The starting design was a 68-residue minibinder that laid two helices against a largely helical target, a bAvd-like domain-containing protein. Every structure and outcome described here was computed, and none was tested by experiment.

Target sequence: MAIYDTLPVYKVSYDFLLDLFKFTKNFDREYKYTLGEDLKKETTALIANIYRANSSQFKKELLQSARENLEVVRLYLRLVKDLKQISLDKFITLNEQIESISKQLFAWQKASV

Starting binder: DDKQEERVKRAFKKQGLEQLLRALKKAMRRIKKLAKKASPASKRRLKQIYRRLKRRVRRAERKLRALD

Folding the sequences together gives this model.
């Protein structure tokens, strides 16, 4: 089975990244290729750390890095919301996904030695 | 009136830059807080993000001064 189908936090993070690709297309040009790319790069780094944690004995450090990636993603989302690049409804939906990822990363890290 | 239209365009551009500055400065404060509690490796990466945000602030400040 693929990790997408067996690790819930990976599935949510990957689906979040797909959504980022869709809505960043609608950013104003001055933000699309700067903040839009920063959002996607940070989310890709988050997913990479989740993927590596699944198969590594050094899970706690990788999960700490993933949690830090997520906080930077949260920061960029608030920035693009403050710049009116996404609607309030979209921001609320994205924050719910971020909270889901955050809770799962914390629980996984706590269960790791 | 062309003079009034230019005044409105200038005011709109100024307002947009002020909003951008406020948003960027909030983001810089947040990234600084994250960096204080980060590992040495993460701290370096977060400082790079901070520097990028600061460059955007300086660019926006130059544009704002050019309107004054």
């Amino acid at each position: 089975m693929a990790i997408y189908d067996t690790l819930p936090v990976y599935k949510v993070s990957y689906d979040f990244l797909l959504d980022l690709f869709k809505f960043t297309k609608n950013f104003d040009r001055e933000y699309k290729y700067t903040l839009g790319e920063d959002l996607k790069k940070e989310t890709t780094a988050l997913i990479a750390n989740i993927y590596r944690a699944n198969s590594s004995q050094f899970k706690k450090e990788l999960l700490q890095s993933a949690r830090e990636n997520l906080e930077v993603v949260r920061l960029y989302l608030r920035l693009v919301k403050d710049l009116k690049q996404i609607s309030l409804d979209k921001f609320i939906t994205l924050n719910e996904q971020i909270e889901s990822i955050s809770k799962q990363l914390f629980a996984w890290q706590k269960a790791s030695v | 009136d062309d003079k009034q239209e230019e005044r409105v365009k200038r005011a709109f551009k100024k307002q947009g830059l002020e909003q951008l500055l406020r948003a960027l400065k909030k983001a810089m404060r947040r990234i600084k807080k994250l960096a204080k509690k980060a590992s040495p490796a993460s701290k370096r990466r977060l400082k790079q993000i901070y520097r990028r945000l600061k460059r955007r602030v300086r660019r926006a400040e130059r544009k704002l001064r050019a309107l004054d």

The binder's first helix covered a hydrophobic strip formed by the target's Leu75, Leu79 and Leu83. Its second helix offered Ser42, Arg45 and a pair of arginines, Arg52 and Arg56, to the target's acidic Glu68, Glu42 and Asp38, respectively. All mutations below were made in the binder, each set on the running best, which was initially this design.

## Design 1: Ala41Ser and Arg56Tyr

Ala41 had no steady contact, while Arg56 lay against the target's Leu35 and formed a salt bridge with its Asp38. Computed binding fell sharply, and no reliable pose emerged. Losing the bridge may have mattered, but the two mutations could not be judged separately.

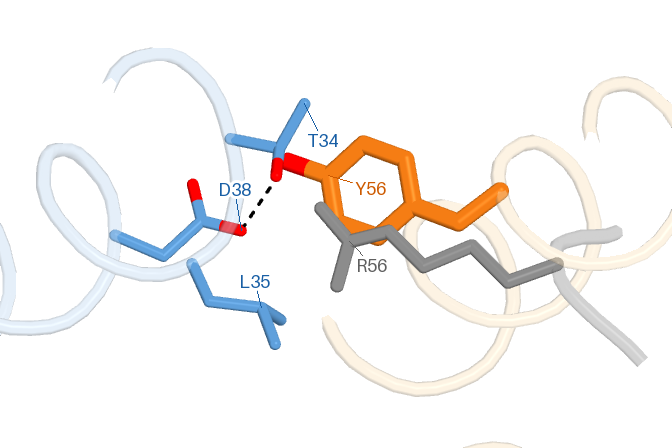
Arg56Tyr beside target Thr34, Leu35 and Asp38, with the old side chain gray, the new one orange and target residues blue. The close-ups each come from a single predicted structure, whose polar contacts are dashed; the text goes by what most predictions agree on, which may be fewer bonds.

## Design 2: Arg30Tyr and Leu53Met

Arg30 rested on the target's Leu75 and Arg78, bringing two positive charges together, and Leu53 grazed target Leu79. The design badly underperformed in silico. Its placement was uncertain, so the contacts offered no explanation, but removing the like charge had not been enough.

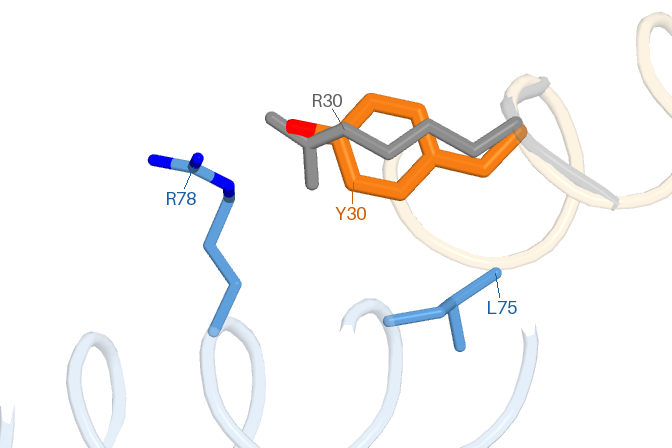
Arg30Tyr overlaid on the earlier pose, with target Leu75 and Arg78.

## Design 3: Arg52Lys and Arg56Ile

Both arginines formed salt bridges with target Asp38; Arg52 also hydrogen-bonded to target Tyr76, and Arg56 touched target Leu35. This pair ranked far lower, without a dependable pose. Isoleucine cannot hydrogen-bond through its side chain and lysine offers fewer geometries than arginine, so Asp38 may have been left poorly partnered.

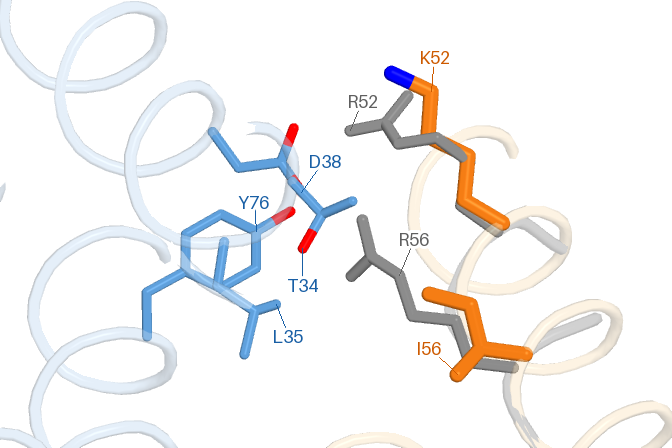
Arg52Lys and Arg56Ile overlaid on the earlier pose, with target Thr34, Leu35, Asp38 and Tyr76.

## Design 4: Ala27Met and Arg30Glu

Little Ala27 touched only target Leu75, and Arg30 lay against both that leucine and the target's positive Arg78. Computed binding rose greatly, making this the running best.

Met27 reached across the target's Leu75, Tyr76 and Leu79, while the binder's Glu30 kept the Leu75 contact. The long, flexible methionine probably filled space that alanine had left empty, and glutamate removed one repulsion, although binder Lys26 now sat near Arg78. Either mutation could have supplied most of the gain.

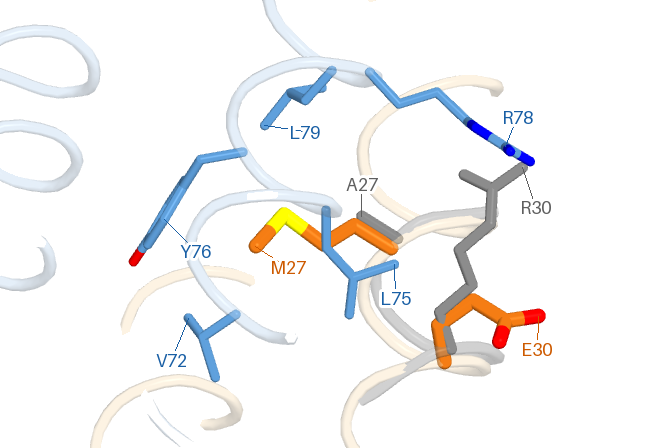
Ala27Met and Arg30Glu with target Val72, Leu75, Tyr76, Arg78 and Leu79.

## Design 5: Ala23Val and Lys26Met

Ala23 nestled against target Leu83. Lys26, though close to target Arg78, formed a salt bridge with target Asp82. These mutations were expected to hurt greatly, and the binder found no convincing position. Branched valine may have crowded a tight spot, or the lost bridge may have outweighed the relieved repulsion.

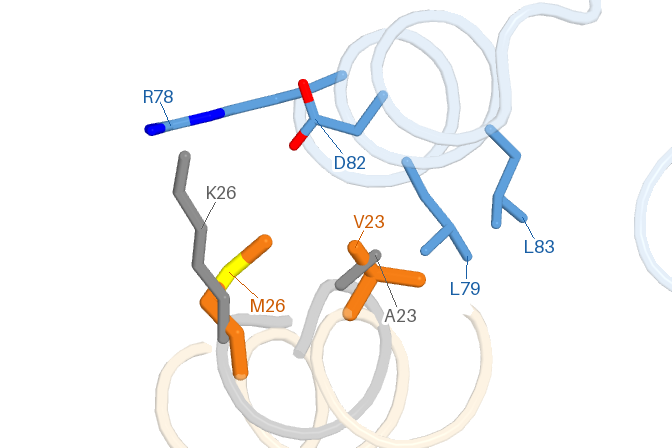
Ala23Val and Lys26Met with target Arg78, Leu79, Asp82 and Leu83.

## Design 6: Ala38His and Arg45His

Ala38, in the binder's loop, brushed target Glu68, and Arg45 paired with target Glu42. The ranking hardly moved, so neither mutation was kept. Each histidine touched and hydrogen-bonded to its neighboring glutamate, perhaps offsetting the loss of the salt bridge and of binder Leu24's contact with target Leu79.

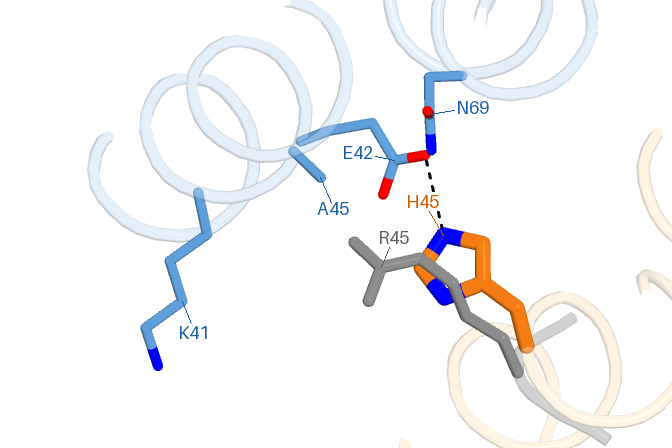
Arg45His with target Lys41, Glu42, Ala45 and Asn69.

## Design 7: Leu20Met and Leu24Arg

Leu20 lay against the target's Tyr31 and Leu83, and Leu24 against its Leu79. Computed binding dropped steeply, leaving no trustworthy pose. Arg24 was a plausible culprit, since burying a charge against leucine is costly, though Met20 was not tested alone.

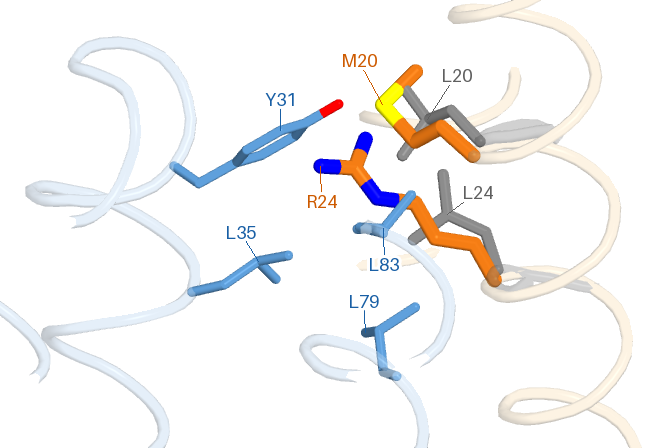
Leu20Met and Leu24Arg overlaid on the earlier pose, with target Tyr31, Leu35, Leu79 and Leu83.

## Design 8: Leu20Val and Arg45Tyr

Leu20 touched target Tyr31 and Leu83, while Arg45 held its salt bridge to target Glu42. The result ranked far below the running best and could not be placed reliably. Tyrosine gave up the charge pairing, and valine may have been a poor fit for the helix.

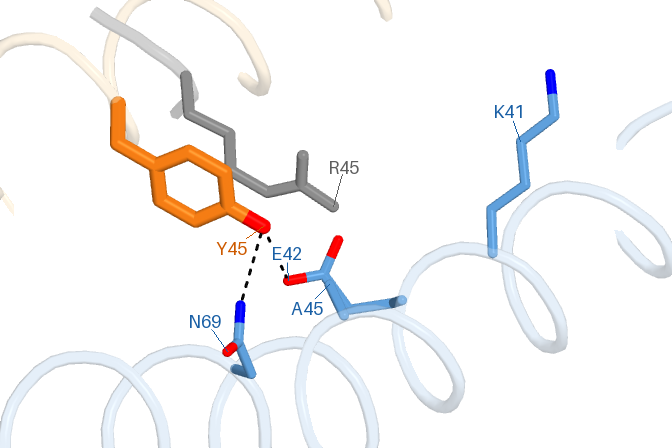
Arg45Tyr with target Lys41, Glu42, Ala45 and Asn69.

## Design 9: Arg52Asn and Arg56Tyr

Both arginines were paired with target Asp38, and Arg56 also lay along target Thr34 and Leu35. This design outperformed the running best in silico and replaced it.

Asn52 and Tyr56 each hydrogen-bonded to Asp38, and the tyrosine packed against Thr34, Leu35 and Asp38. Neutral donors apparently could replace both salt bridges, with the ring supplying a broad packing surface. Arg56Tyr had fared very differently in design 1, so its value seemed to depend on the accompanying mutations.

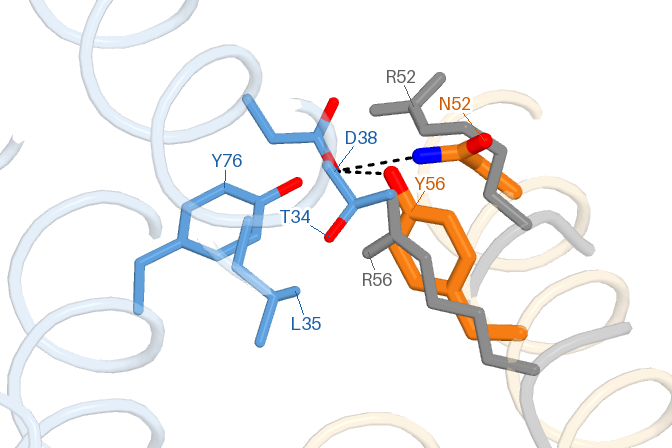
Arg56Tyr and Arg52Asn with target Thr34, Leu35, Asp38 and Tyr76.

## Design 10: Ala23Glu and Glu30Asn

Ala23 now only skimmed target Leu79 and Leu83, and the binder's Glu30 rested on target Leu75. Computed binding went down a long way. Asn30 preserved its contact, but Glu23 pressed against target Leu79 and Asp82. Placing two carboxylates together probably cost more than the added packing returned.

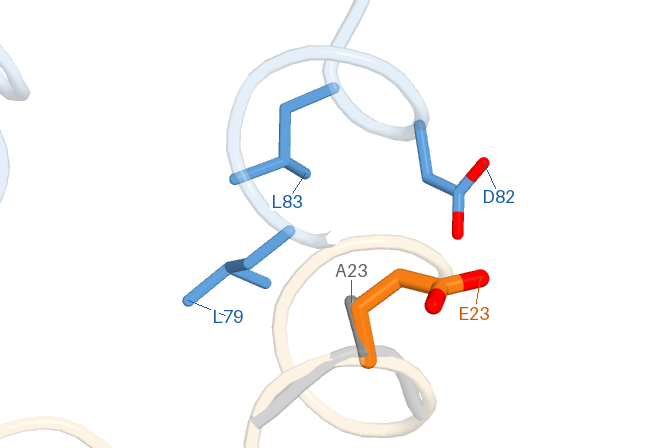
Ala23Glu with target Leu79, Asp82 and Leu83.

## Design 11: Leu46Met and Tyr56Leu

Leu46 made glancing contact with target Val72, while Tyr56 covered target Thr34, Leu35 and Asp38, hydrogen-bonding to the last. The design ranked about level and was set aside.

Leu56 scarcely reached Leu35, Asp38 lost its bonds to positions 52 and 56, and binder Ile49 left Val72. However, Met46 settled onto Val72, and binder Ser39 gained hydrogen bonds to target Glu68. Gains near the loop may have balanced the losses.

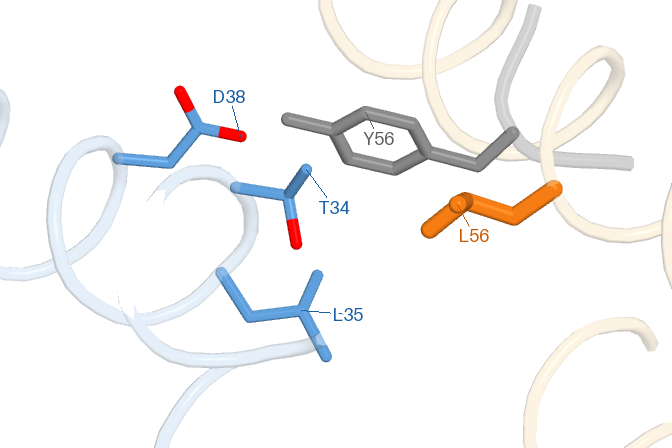
Tyr56Leu with target Thr34, Leu35 and Asp38.

## Design 12: Ser42Thr and Ile49Arg

Ser42 hydrogen-bonded to target Glu68, and Ile49 sat on target Val72. Together the mutations were expected to hurt severely. Thr42 kept the bond, and Arg49 reached the target's Glu42 and Tyr76, but Ile49's packing on Val72 was gone and binder Ile31 left target Leu75. A new salt bridge seemingly could not repay the lost hydrophobic contact.

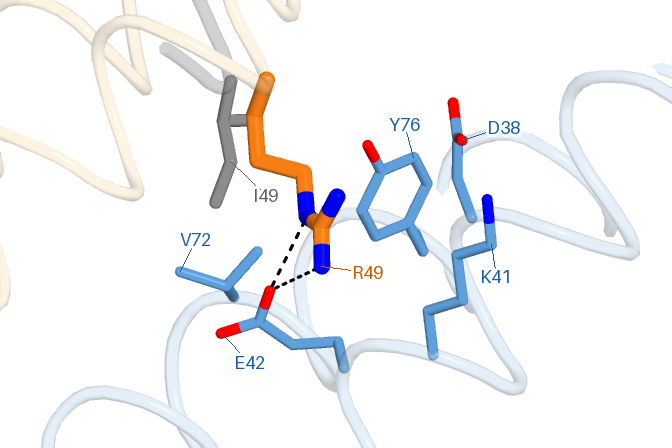
Ile49Arg with target Asp38, Lys41, Glu42, Val72 and Tyr76.

## Design 13: Met27Leu and Ser42His

Met27 spanned target Leu75, Tyr76 and Leu79, and Ser42 bonded to target Glu68. The variant underperformed heavily in silico, with no credible pose. Shorter, branched leucine may have lacked methionine's reach, although histidine could equally have been responsible.

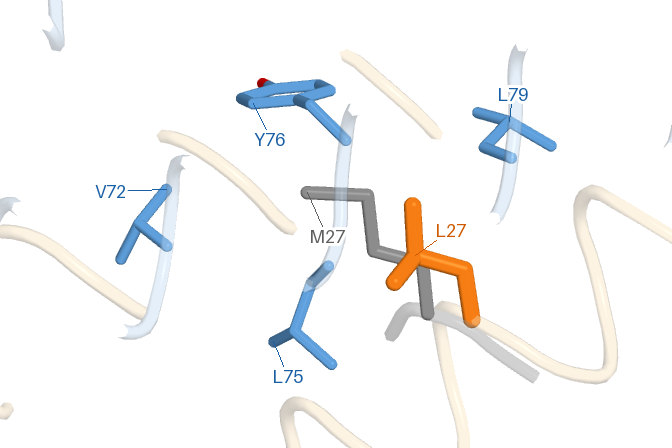
Met27Leu with target Val72, Leu75, Tyr76 and Leu79.

## Design 14: Leu20Asp and Ser42Phe

Leu20 packed against target Tyr31 and Leu83, and Ser42 had its single hydrogen bond to target Glu68. Computed binding went up, and both mutations were carried forward.

Asp20 hydrogen-bonded to Tyr31 while still touching Leu83, and Phe42 lay across the target's Glu68 and Val72. Aspartate may have suited the tyrosine's hydroxyl, while the ring covered nonpolar surface beyond serine's reach. The shared gain came despite lost contacts elsewhere, including binder Asn52's bond to target Asp38.

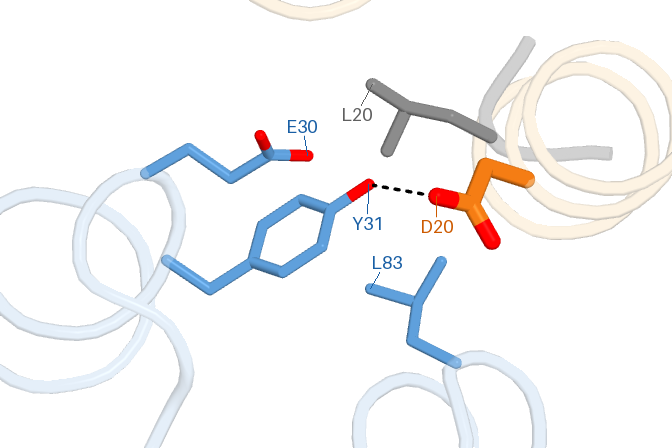
Leu20Asp with target Glu30, Tyr31 and Leu83.

## Design 15: Gln19His and Arg45Lys

Gln19 lightly touched target Lys84, and Arg45 formed its salt bridge with target Glu42. The design ranked lower. His19 lay against Lys84 and bonded to the backbone of target Asp82, and Lys45 kept the bridge. However, binder Met27 lost target Tyr76 and binder Glu30 lost target Leu75, suggesting a less favorable seating of the first helix.

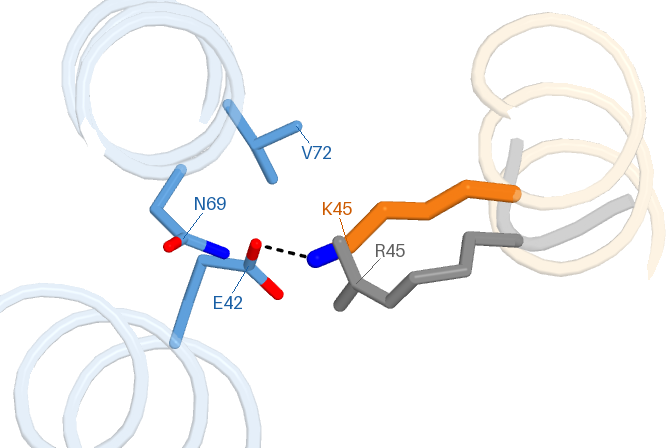
Arg45Lys with target Glu42, Asn69 and Val72.

## Design 16: Gln4Leu and Arg45Lys

Gln4 had no lasting target contact, whereas Arg45 paired with target Glu42. Computed binding declined. Leu4 stayed clear of the target and Lys45 retained the bridge, but the same two first-helix contacts disappeared. A new salt bridge from binder Glu30 to target Arg78 did not compensate, and suspicion fell on the lysine.

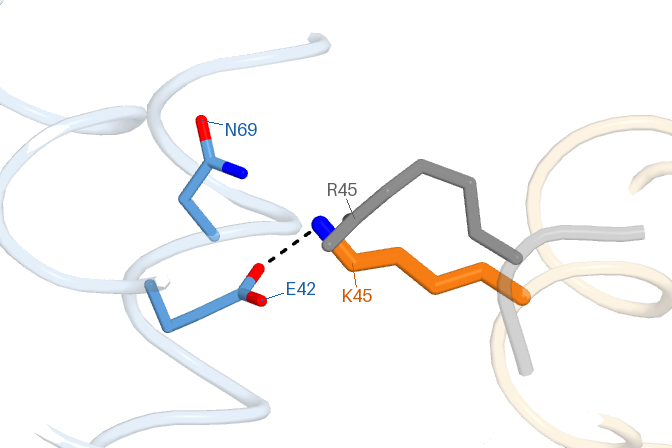
Arg45Lys with target Glu42 and Asn69.

## Design 17: Gln19His and Leu24Met

Gln19 brushed target Lys84, and Leu24 rested on target Leu79. Computed binding was essentially unchanged, and the running best stayed. Met24 kept the Leu79 contact, His19 merely grazed target Asp82, and binder Ala23 slipped off target Leu83. Position 24 apparently tolerated another flexible hydrophobic residue, and His19 looked an unlikely cause of the decline in design 15.

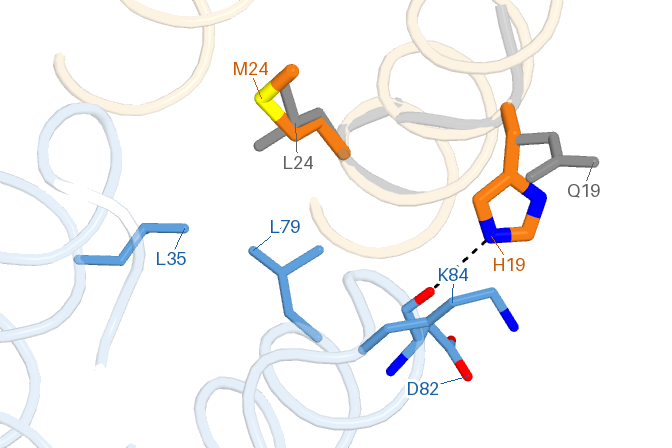
Leu24Met and Gln19His with target Leu35, Leu79, Asp82 and Lys84.

## Design 18: Lys13Arg and Arg45Lys

Lys13 made no consistent contact, and Arg45 bridged to target Glu42. This combination underperformed in silico. Arg13 stayed off the interface and Lys45 kept the bridge, yet binder Met27 and Glu30 again lost target Tyr76 and Leu75, respectively. The same pattern with three different partners implicated lysine, whose shorter reach may have shifted the binder.

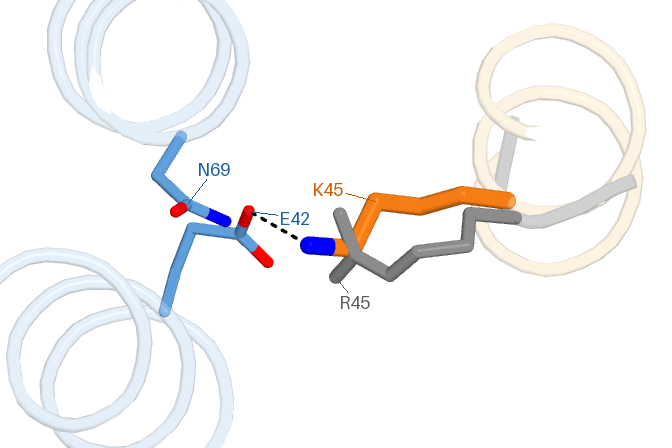
Arg45Lys with target Glu42 and Asn69.

## Design 19: Ile31Ala and Arg45Ala

Ile31 made only slight contact with target Leu75, while Arg45 held target Glu42. The design ranked far lower and had no well-defined pose. Alanine could not pair with Glu42, and trimming Ile31 may also have weakened packing between the binder's helices.

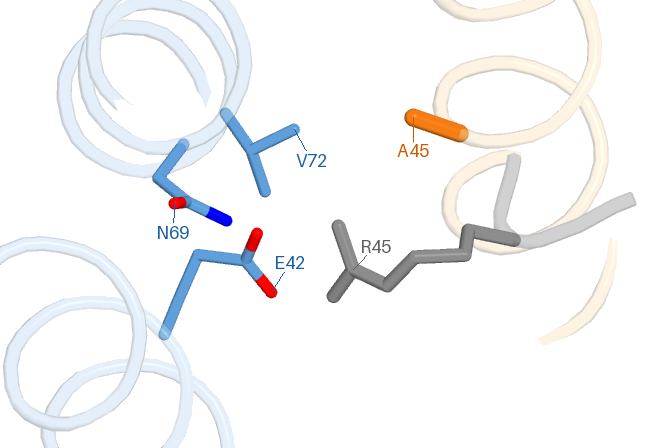
Arg45Ala with target Glu42, Asn69 and Val72.

## The overall best

Design 14 was the best overall, ranking far above the start with a confidently predicted interface. It carried Leu20Asp, Ala27Met, Arg30Glu, Ser42Phe, Arg52Asn and Arg56Tyr.

Final binder: DDKQEERVKRAFKKQGLEQDLRALKKMMREIKKLAKKASPAFKRRLKQIYRNLKRYVRRAERKLRALD

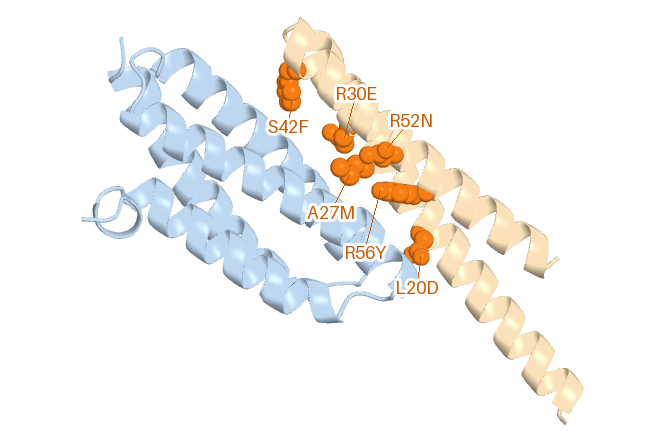
The final complex, with the target pale blue, the binder pale orange and side chains that differ from the start as orange spheres.

## What this target wants

The predictions favored hydrophobic coverage of the target's leucine strip by the binder's first helix: small alanine at position 23, leucine or methionine at 24, and far-reaching methionine at 27. At either end, the best design placed aspartate at 20 to bond with target Tyr31, and glutamate at 30 near target Arg78.

On the second helix, they favored phenylalanine at 42 and isoleucine at 49 over target Val72, and arginine at 45 facing target Glu42. Tyrosine at 56, introduced with asparagine at 52, combined packing with a hydrogen bond to target Asp38, though leucine was tolerated alongside Met46. Binder Lys63 added a salt bridge to the target's Glu30.

The predictions disfavored designs with arginine at the hydrophobic positions 24 or 49, larger residues at 23, especially an acid beside target Asp82, or lysine, tyrosine or alanine at 45. Because mutations came in pairs, these preferences remained inferences, best supported for arginine over lysine at position 45.